Side-chain swaps in a nanobody against a Halomonas DUF3568 family protein

The target was a DUF3568 family protein from Halomonas: MRRWLLGFVLTVTLGGCASMAPPAPAEPATGNVPGSVVEVLDESMALLMESGYVIRHADADLGRVEAILGRWPGYRVRLEVQPAERGSRVEMTALRGGYPLPPDLLEPWLMTLRSRLGSGL

The starting nanobody, numbered sequentially along its chain, was: EVQLVESGGGLVQPGGSLTLSCAASGFTFSFSVMAWYRQAPGKKRELVAGILVDGNTYYMDSVKGRFTISRDNAKNSVYLQMNSLRAEDTAVYYCAAVGFRDGFLLYWGQGTLVTVSS

The predicted pose of the binder on its target:
């Protein structure tokens, strides 16, 4: 009676491992902005809605906004806003089709938010 | 189809100047944030400069005062004037567009190589 240990396991595991490797988690984009947590949340929601997003959840006590864009492949944004010494600190993450976007792609949006808050408009 | 076509890269001496250009088509240019990114061999991609829809600009610290980003909405073009070039500015430079109205769609050009070497 012969037992064969090779080939069968190796072939299946190689295919599965390559397709199952997740992308590295993206760091949040971060920035300091002028204004209170409430002012920053209000302006962030305005800018997200101008960007075509629907606000899914907003909580001033947690300093949190979640928004979605249903256009394929689907986008989800999460902002977390906390008080800082000279205004507020914003952390932003986004998913495209369920995959995290790297923070350097989100920085232009944060720059736009900062500019709007700094202008007082 | 979105296209971003960079030009103006090349070999230049330290202390020299180059102007990079990016011609854009296939999207509403005037509603997009435009940016230049660069990637040196073995390094992470980094944002070099950006120009917002309202015309406000942003620069990484190491290029402030040396580089100037500008846009011409009538020509659907963005430019990067690079002065006082240093060896550490050697990289492939990419034009990028961010369309906020279409989510965080980031469009990339093919890149243009800038080499600063004596």
């Amino acid at each position: 009676m012969r037992r064969w240990l090779l080939g069968f396991v190796l072939t299946v595991t190689l295919g599965g491992c390559a397709s199952m490797a997740p992308p590295a988690p993206a760091e949040p984009a971060t920035g300091n902005v002028p204004g209170s947590v409430v002012e920053v949340l209000d302006e962030s929601m305005a800018l997200l809605m101008e960007s075509g997003y629907v606000i899914r959840h907003a909580d001033a006590d947690l300093g949190r906004v979640e928004a979605i864009l249903g256009r394929w492949p689907g986008y989800r944004v999460r902002l977390e806003v906390q008080p800082a010494e000279r205004g507020s600190r914003v952390e932003m993450t986004a998913l495209r089709g369920g995959y995290p976007l790297p923070p350097d792609l989100l920085e232009p949006w944060l720059m736009t938010l900062r500019s709007r808050l700094g202008s007082g408009l | 189809e979105v296209q971003l076509v960079e030009s103006g890269g090349g070999l230049v001496q330290p202390g020299g100047s180059l102007t990079l250009s990016c011609a854009a088509s296939g999207f509403t240019f005037s509603f997009s944030v435009m940016a230049w990114y660069r990637q040196a061999p073995g390094k992470k991609r980094e944002l070099v400069a950006g120009i917002l829809v309202d015309g406000n600009t942003y620069y990484m610290d190491s290029v402030k005062g040396r580089f100037t980003i500008s846009r011409d909405n009538a020509k659907n073009s963005v430019y990067l004037q690079m002065n006082s070039l240093r060896a550490e500015d050697t990289a492939v430079y990419y034009c990028a567009a961010v369309g906020f109205r279409d989510g965080f769609l980031l469009y990339w050009g093919q890149g243009t190589l800038v080499t600063v070497s004596s």

Every effect reported here rests on a prediction model's assessment of the interface, so structures and outcomes alike were computed, not measured.

In round 1, the verdict on binder swaps N56S in CDR2 and L105N in CDR3 was essentially unchanged predicted binding. One shortened a polar side chain, and the other replaced a hydrophobic one with an amide. Neither the starting design nor the variant could be placed reliably on the target, leaving no contacts to compare. The starting design remained the template, the best design so far and the basis for the next round.

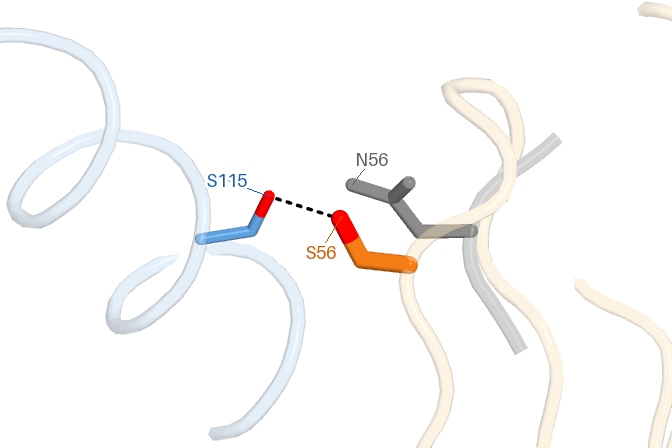
Binder swap N56S is shown with target Ser115, with the old side chain in gray, the new one in orange and the target residue in blue. Each close-up shows one of several predicted models, with close polar atoms joined by dashes; the description keeps to bonds found in a majority of the models.

Round 2 paired L52Q in CDR2 with F100V in CDR3, and binding was predicted to weaken relative to the template. Both swaps reduced hydrophobic surface, but without a reliable pose for either design, the loss could not be traced to any contact. Neither swap was kept.

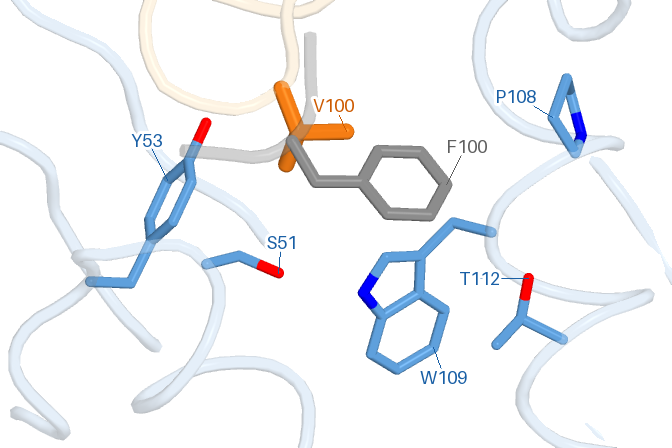
Binder swap F100V is shown with target Ser51, Tyr53, Pro108, Trp109 and Thr112.

The round 3 variant, carrying D102G and L106F in CDR3, was expected to bind more tightly than the template. A well-defined pose emerged, in which binder Gly102 lightly brushed target Ser51, Leu69, Arg71 and Tyr75, while binder Phe106 rested against Leu105 in a helical stretch of the target. Removing the aspartate side chain may have let the loop approach more closely, and the aromatic ring may have covered the target leucine better. Their contributions were not separated, and both entered the template.

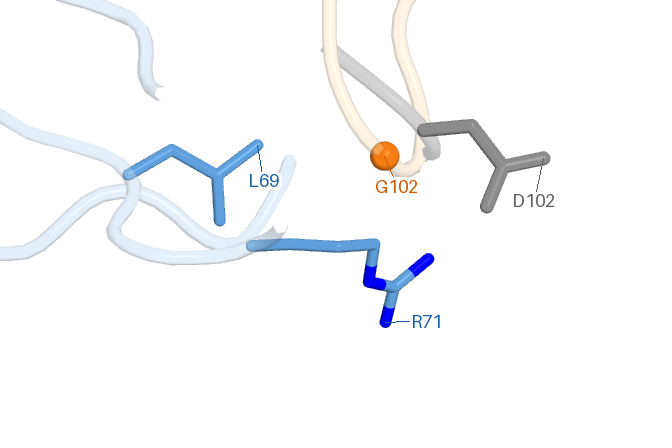
Binder swap D102G is shown with target Leu69 and Arg71.

Round 4 turned to N56S and Y58R in CDR2, which together hurt predicted binding. In the template, binder Asn56 formed a hydrogen bond to target Ser115, and binder Tyr58 lay against target Met111. A shorter serine might not reach the same partner, and a charged arginine might suit methionine less well than a ring does. The variant had no dependable pose in which to check either idea, and it was dropped.

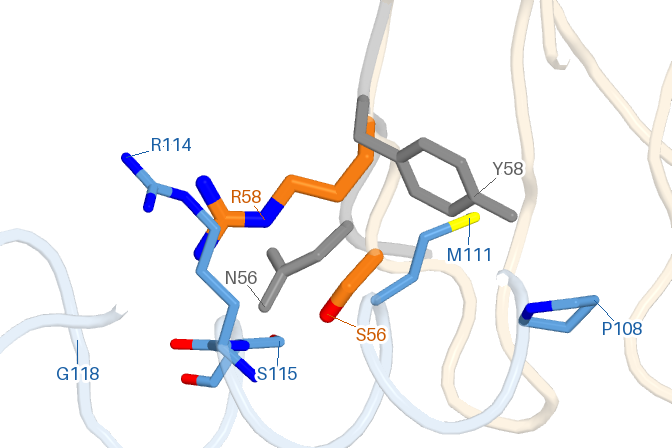
Binder swaps Y58R and N56S are shown with target Pro108, Met111, Arg114 and Ser115.

In the V98L and F104M variant of round 5, predicted recognition of the target was far poorer than in the template. Within CDR3, Val98 had rested on target Pro108, and Phe104 had nestled among target Tyr75, Val77, Met92, Leu101, Leu106 and Trp109. The variant could not be placed with confidence and was discarded. Flexible methionine may have filled that hydrophobic pocket less well than a rigid ring, although crowding by the larger leucine could also have contributed.

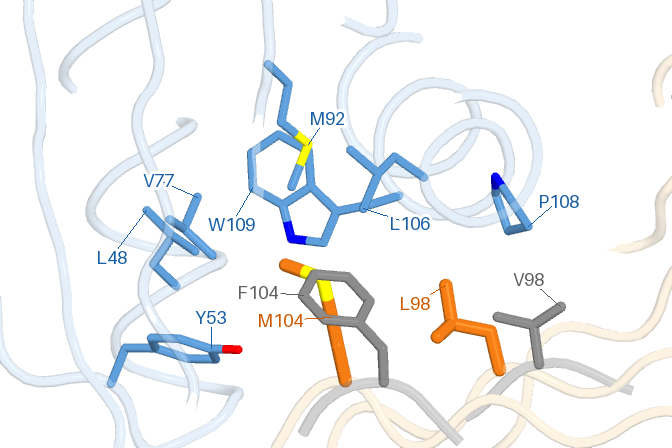
Binder swaps F104M and V98L are shown with target residues including Val77, Met92, Leu106, Pro108 and Trp109.

With the template as the baseline, Y58L in round 6 sharply lowered predicted affinity. Binder Tyr58 had contacted target Met111, whereas the leucine variant had no reliable pose. Hydrophobic character alone thus seemed insufficient here, suggesting a role for the flat ring or its hydroxyl. Tyrosine was retained.

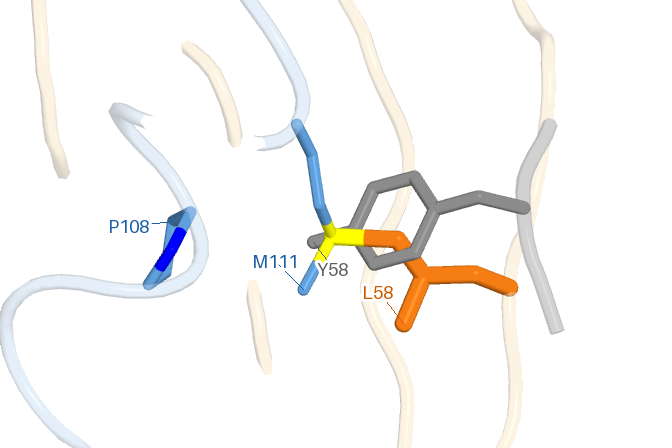
Binder swap Y58L is shown with target Pro108 and Met111.

In round 7, the verdict on N56S with Y58V was greatly reduced predicted binding. The template's hydrogen bond to target Ser115 and its contact with target Met111 gave way to an uncertain pose. Short, branched valine probably could not supply the surface of a tyrosine, though its effect was not separated from that of the serine. The template stood.

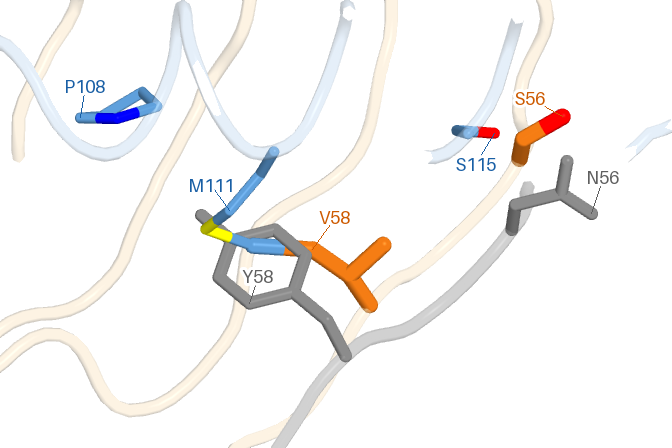
Binder swaps Y58V and N56S are shown with target Pro108, Met111 and Ser115.

Round 8 tested Y58R alone, and the prediction was weakened binding relative to the template. Replacing the ring that lay on target Met111 again left no trustworthy pose, even with binder Asn56 intact. Arginine was therefore unfavorable by itself and could have accounted for the loss in round 4. It was not kept.

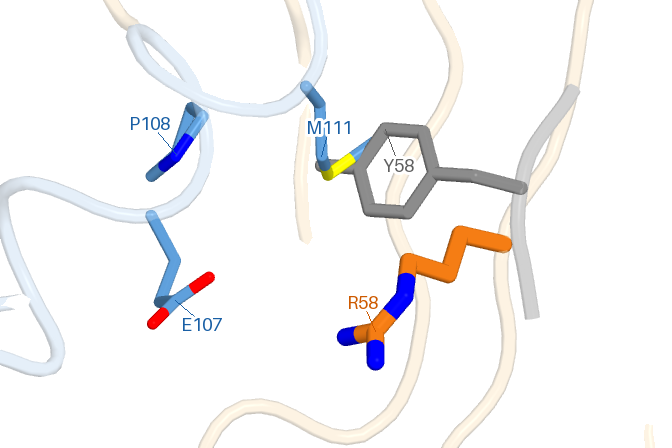
Binder swap Y58R is shown with target Glu107, Pro108 and Met111.

The G99N variant of round 9 was expected to bind more tightly than the template. Neither residue at this CDR3 position made steady contact with the target, but the binder's framework contacts shifted. Leu47 gained a backbone hydrogen bond to target Asp104, Trp108 settled against target Leu105, and Arg45 lost its salt bridge to target Asp104. Replacing a flexible glycine may have restrained the loop and adjusted how the nanobody sat. The swap was carried forward.

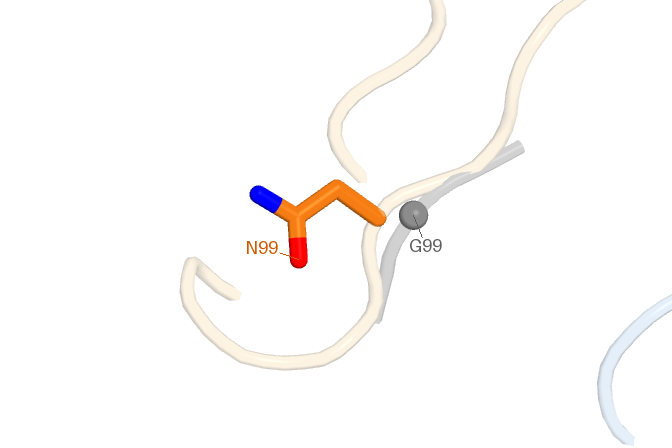
Binder swap G99N is shown, with no target residue close enough to be drawn.

Round 10 examined L52T and D54L in CDR2, which severely hurt predicted binding. Binder Leu52 had leaned on target Met111, and binder Asp54 had formed a hydrogen bond to target Ser115. Threonine offers less hydrophobic surface, and a leucine side chain cannot form hydrogen bonds, so either swap could have been responsible. The variant lacked a reliable pose and was set aside.

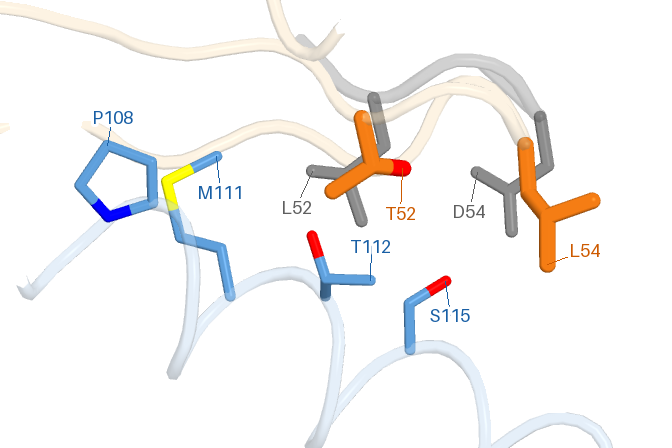
Binder swaps L52T and D54L are shown with target Pro108, Met111, Thr112 and Ser115.

In the Y58N variant of round 11, modelled recognition was poorer than in the template. Binder Asn58 still touched target Met111, while target Asp104 traded its backbone hydrogen bond with binder Leu47 for a salt bridge with binder Arg45. Merely reaching the methionine appeared insufficient, perhaps because a small amide covers it less well than a ring. Tyrosine stayed.

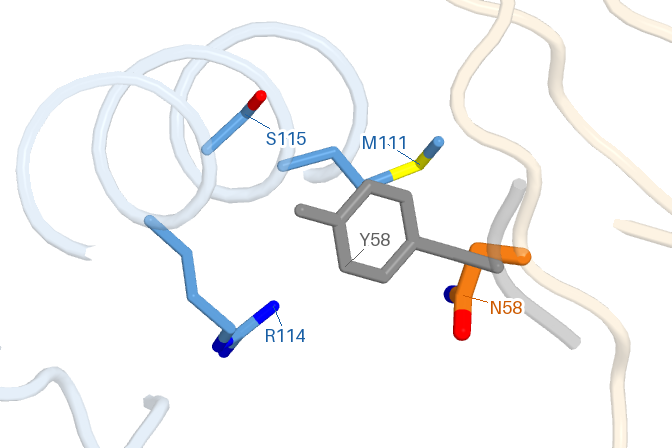
Binder swap Y58N is shown with target Met111, Arg114 and Ser115.

Against the template, Y58T with F106W in round 12 lowered predicted affinity. Binder Thr58 preserved the contact with target Met111, and binder Trp106 reached target Pro108 as well as Leu105. Target Asp104 switched partners as in round 11. The wider reach of tryptophan brought no net gain, plausibly because tyrosine was lost at the same time, and neither swap was adopted.

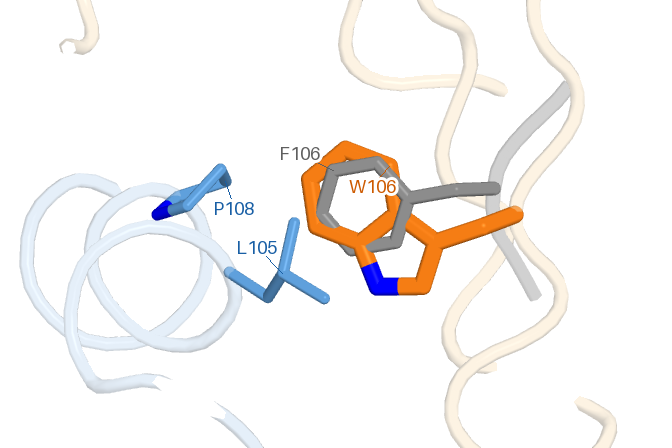
Binder swap F106W is shown with target Leu105 and Pro108.

In round 13, the verdict on G50D in CDR2 and F100Y in CDR3 was much weaker predicted binding. Binder Gly50 had made no steady target contact, whereas binder Phe100 had lain against target Pro108 and Trp109. The variant could not be positioned reliably and was dropped. An added hydroxyl may have suited that nonpolar patch poorly, or a charged side chain in place of glycine may have disturbed the binder itself.

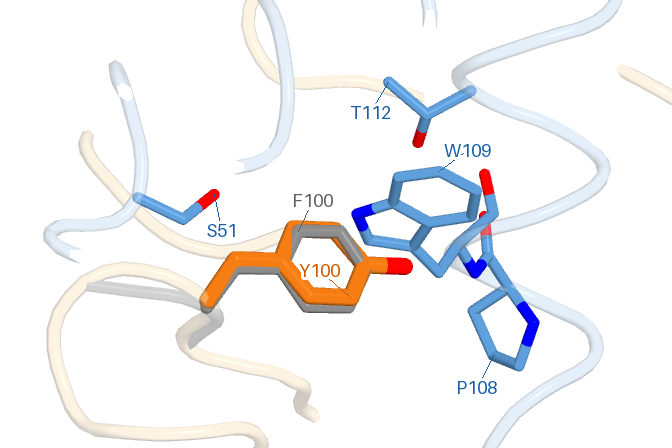
Binder swap F100Y is shown with target Ser51, Pro108, Trp109 and Thr112.

Round 14 combined G102L and Y107D in CDR3, and computed binding fell far below that of the template. Binder Gly102 had grazed target Leu69, Arg71 and Tyr75, but leucine grazed only Arg71, and binder Leu47 lost its backbone hydrogen bond to target Asp104. Binder position 107 had no steady target contact before or after. Added bulk may have held the loop away, or the new charge may have altered its shape. The template was unchanged.

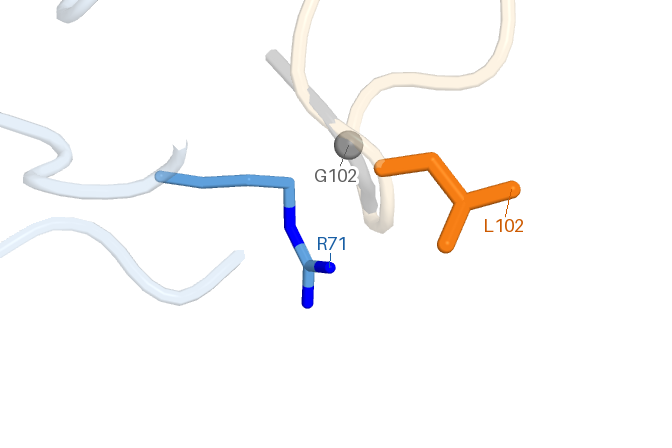
Binder swap G102L is shown with target Arg71.

The round 15 variant, with G103K and Y107D in CDR3, was expected to bind far more weakly than the template. Binder Gly103 had lightly touched target Tyr53, Leu69 and Tyr75, a largely nonpolar surface that might not accommodate a long, charged lysine. The variant gave no dependable pose and was rejected. Because Y107D was shared with round 14, neither loss could be assigned to the glycine replacement alone.

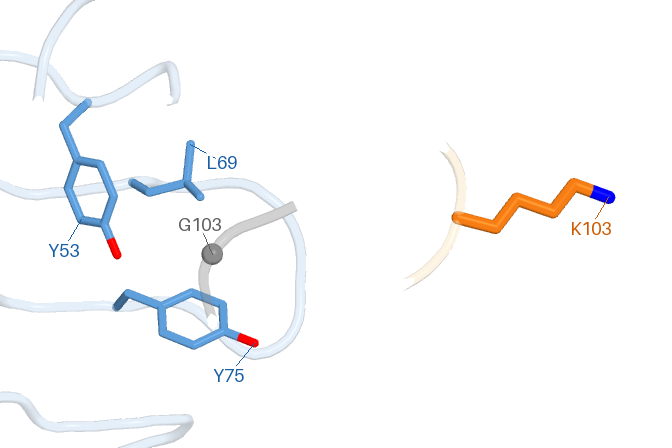
Binder swap G103K is shown with target Tyr53, Leu69 and Tyr75, with the variant laid onto the template's pose.

Round 16 concerned F100L alone, which badly hurt predicted binding. Whereas phenylalanine had contacted target Pro108 and Trp109, leucine lay against target Thr112 and made a backbone hydrogen bond to target Ser51. Binder Tyr37 also lost contact with target Leu105, and binder Leu47 lost its bond to target Asp104. The aromatic ring therefore seemed to help seat the wider interface, and it was retained.

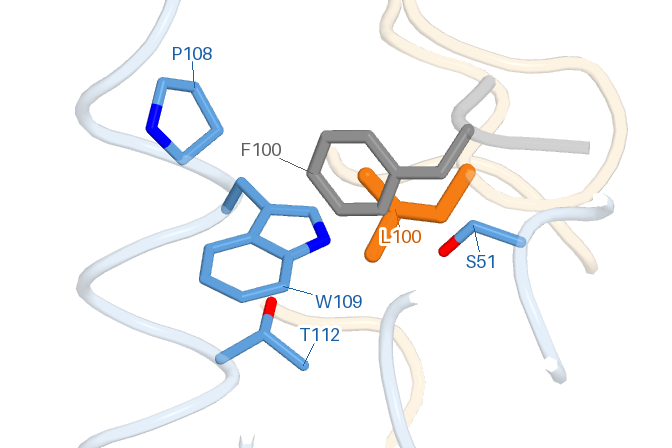
Binder swap F100L is shown with target Ser51, Pro108, Trp109 and Thr112.

In the F31L and V33I variant of round 17, predicted recognition improved over the template. Within CDR1, position 31 made no steady target contact with either side chain. Binder Val33 had only skimmed target Pro108 and Thr112, while Ile33 sat against the proline. The extra carbon of isoleucine plausibly closed a small gap, although an indirect effect of F31L could not be excluded. Both swaps joined the template.

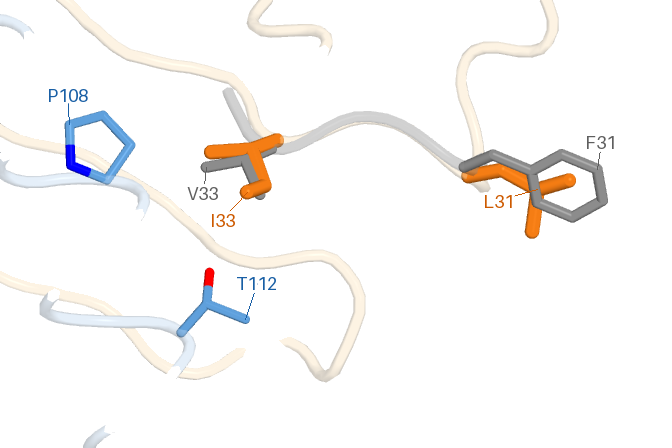
Binder swaps V33I and F31L are shown with target Pro108 and Thr112.

With this template as the baseline, S32F in round 18 raised predicted affinity. Neither serine nor phenylalanine at this CDR1 position steadily touched the target. Elsewhere, binder Gly102 gained a backbone-to-backbone hydrogen bond with target Ser51, and binder Arg45 regained its salt bridge with target Asp104, while binder Leu47 lost both its bond and its packing with that aspartate. The ring may have repositioned neighboring loops, but the contacts offered no direct explanation. The swap was carried forward.

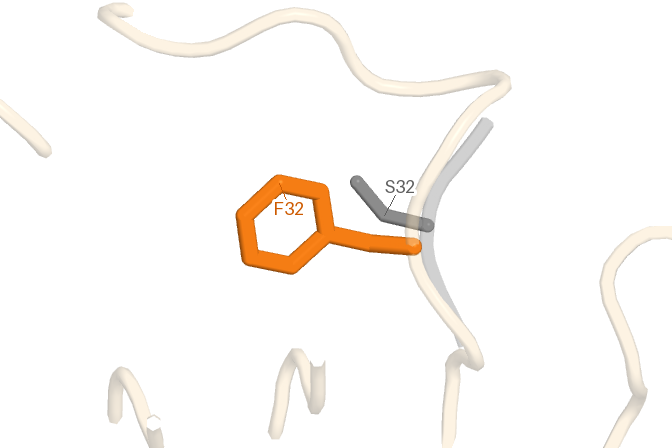
Binder swap S32F is shown, with no target residue near enough to be drawn.

In round 19, the verdict on F104V in CDR3 was reduced predicted binding. Binder Phe104 had engaged target Tyr75, Val77, Met92, Ala94, Leu101 and Leu106, of which valine reached only Tyr75 and Leu101. The smaller side chain probably left much of the pocket between the target's strands and helical stretch unfilled, and it was not kept.

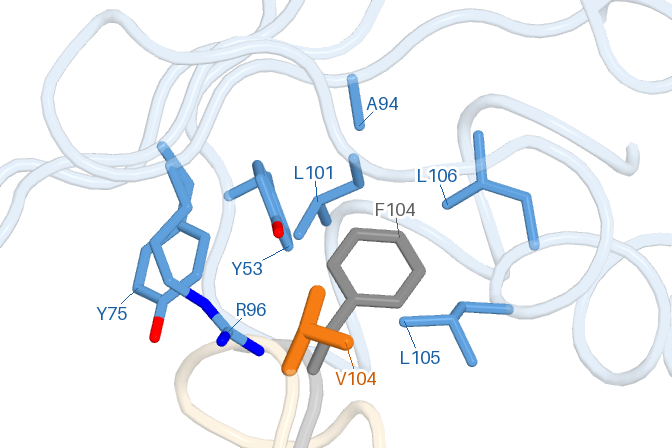
Binder swap F104V is shown with target residues including Tyr75, Ala94, Leu101 and Leu106.

The best design overall came from round 18 and carried F31L, S32F, V33I, G99N, D102G and L106F. It had a confidently modelled interface and was predicted to bind far better than the starting nanobody.

Its sequence was: EVQLVESGGGLVQPGGSLTLSCAASGFTFSLFIMAWYRQAPGKKRELVAGILVDGNTYYMDSVKGRFTISRDNAKNSVYLQMNSLRAEDTAVYYCAAVNFRGGFLFYWGQGTLVTVSS

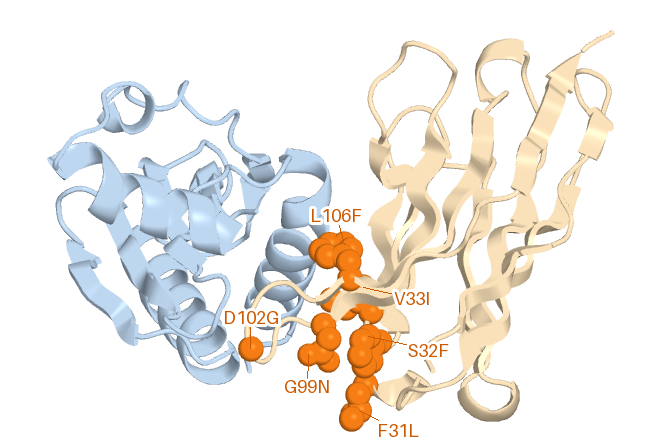
The whole final complex is shown with the target in pale blue, the binder in pale orange and the side chains that differ from the start as orange spheres.

Taken together, the predictions favored a binder that covered the target's helical stretch and adjoining pocket with aromatic and aliphatic side chains. In CDR3, Phe104 filled the pocket, Phe100 lay on target Pro108 and Trp109, Val98 met the same proline, and Phe106 joined framework Trp108 on target Leu105. In CDR2, Leu52 and Tyr58 covered target Met111. Single swaps gave the clearest support for keeping the aromatic residues at binder positions 58, 100 and 104.

Polar contacts surrounded this core, though their individual worth was not isolated. Binder Asp54 and Asn56 formed hydrogen bonds to target Ser115, and binder Tyr37, Arg101 and Gly102 bonded to the backbones of target Asp104, Glu50 and Ser51, respectively. Framework Lys44 and Arg45 formed salt bridges with target Glu27 and Asp104.

The predictions also favored binder Asn99 and Phe32, which appeared to act indirectly, and the pairs Gly102 with Phe106 and Leu31 with Ile33. They disfavored every nonaromatic replacement tried at binder positions 58, 100 and 104. On the less certain evidence of paired swaps, they also argued against adding bulk or charge at binder Gly50, Gly102 and Gly103, introducing aspartate at position 107, or giving up the hydrophobic Leu52 and polar Asp54.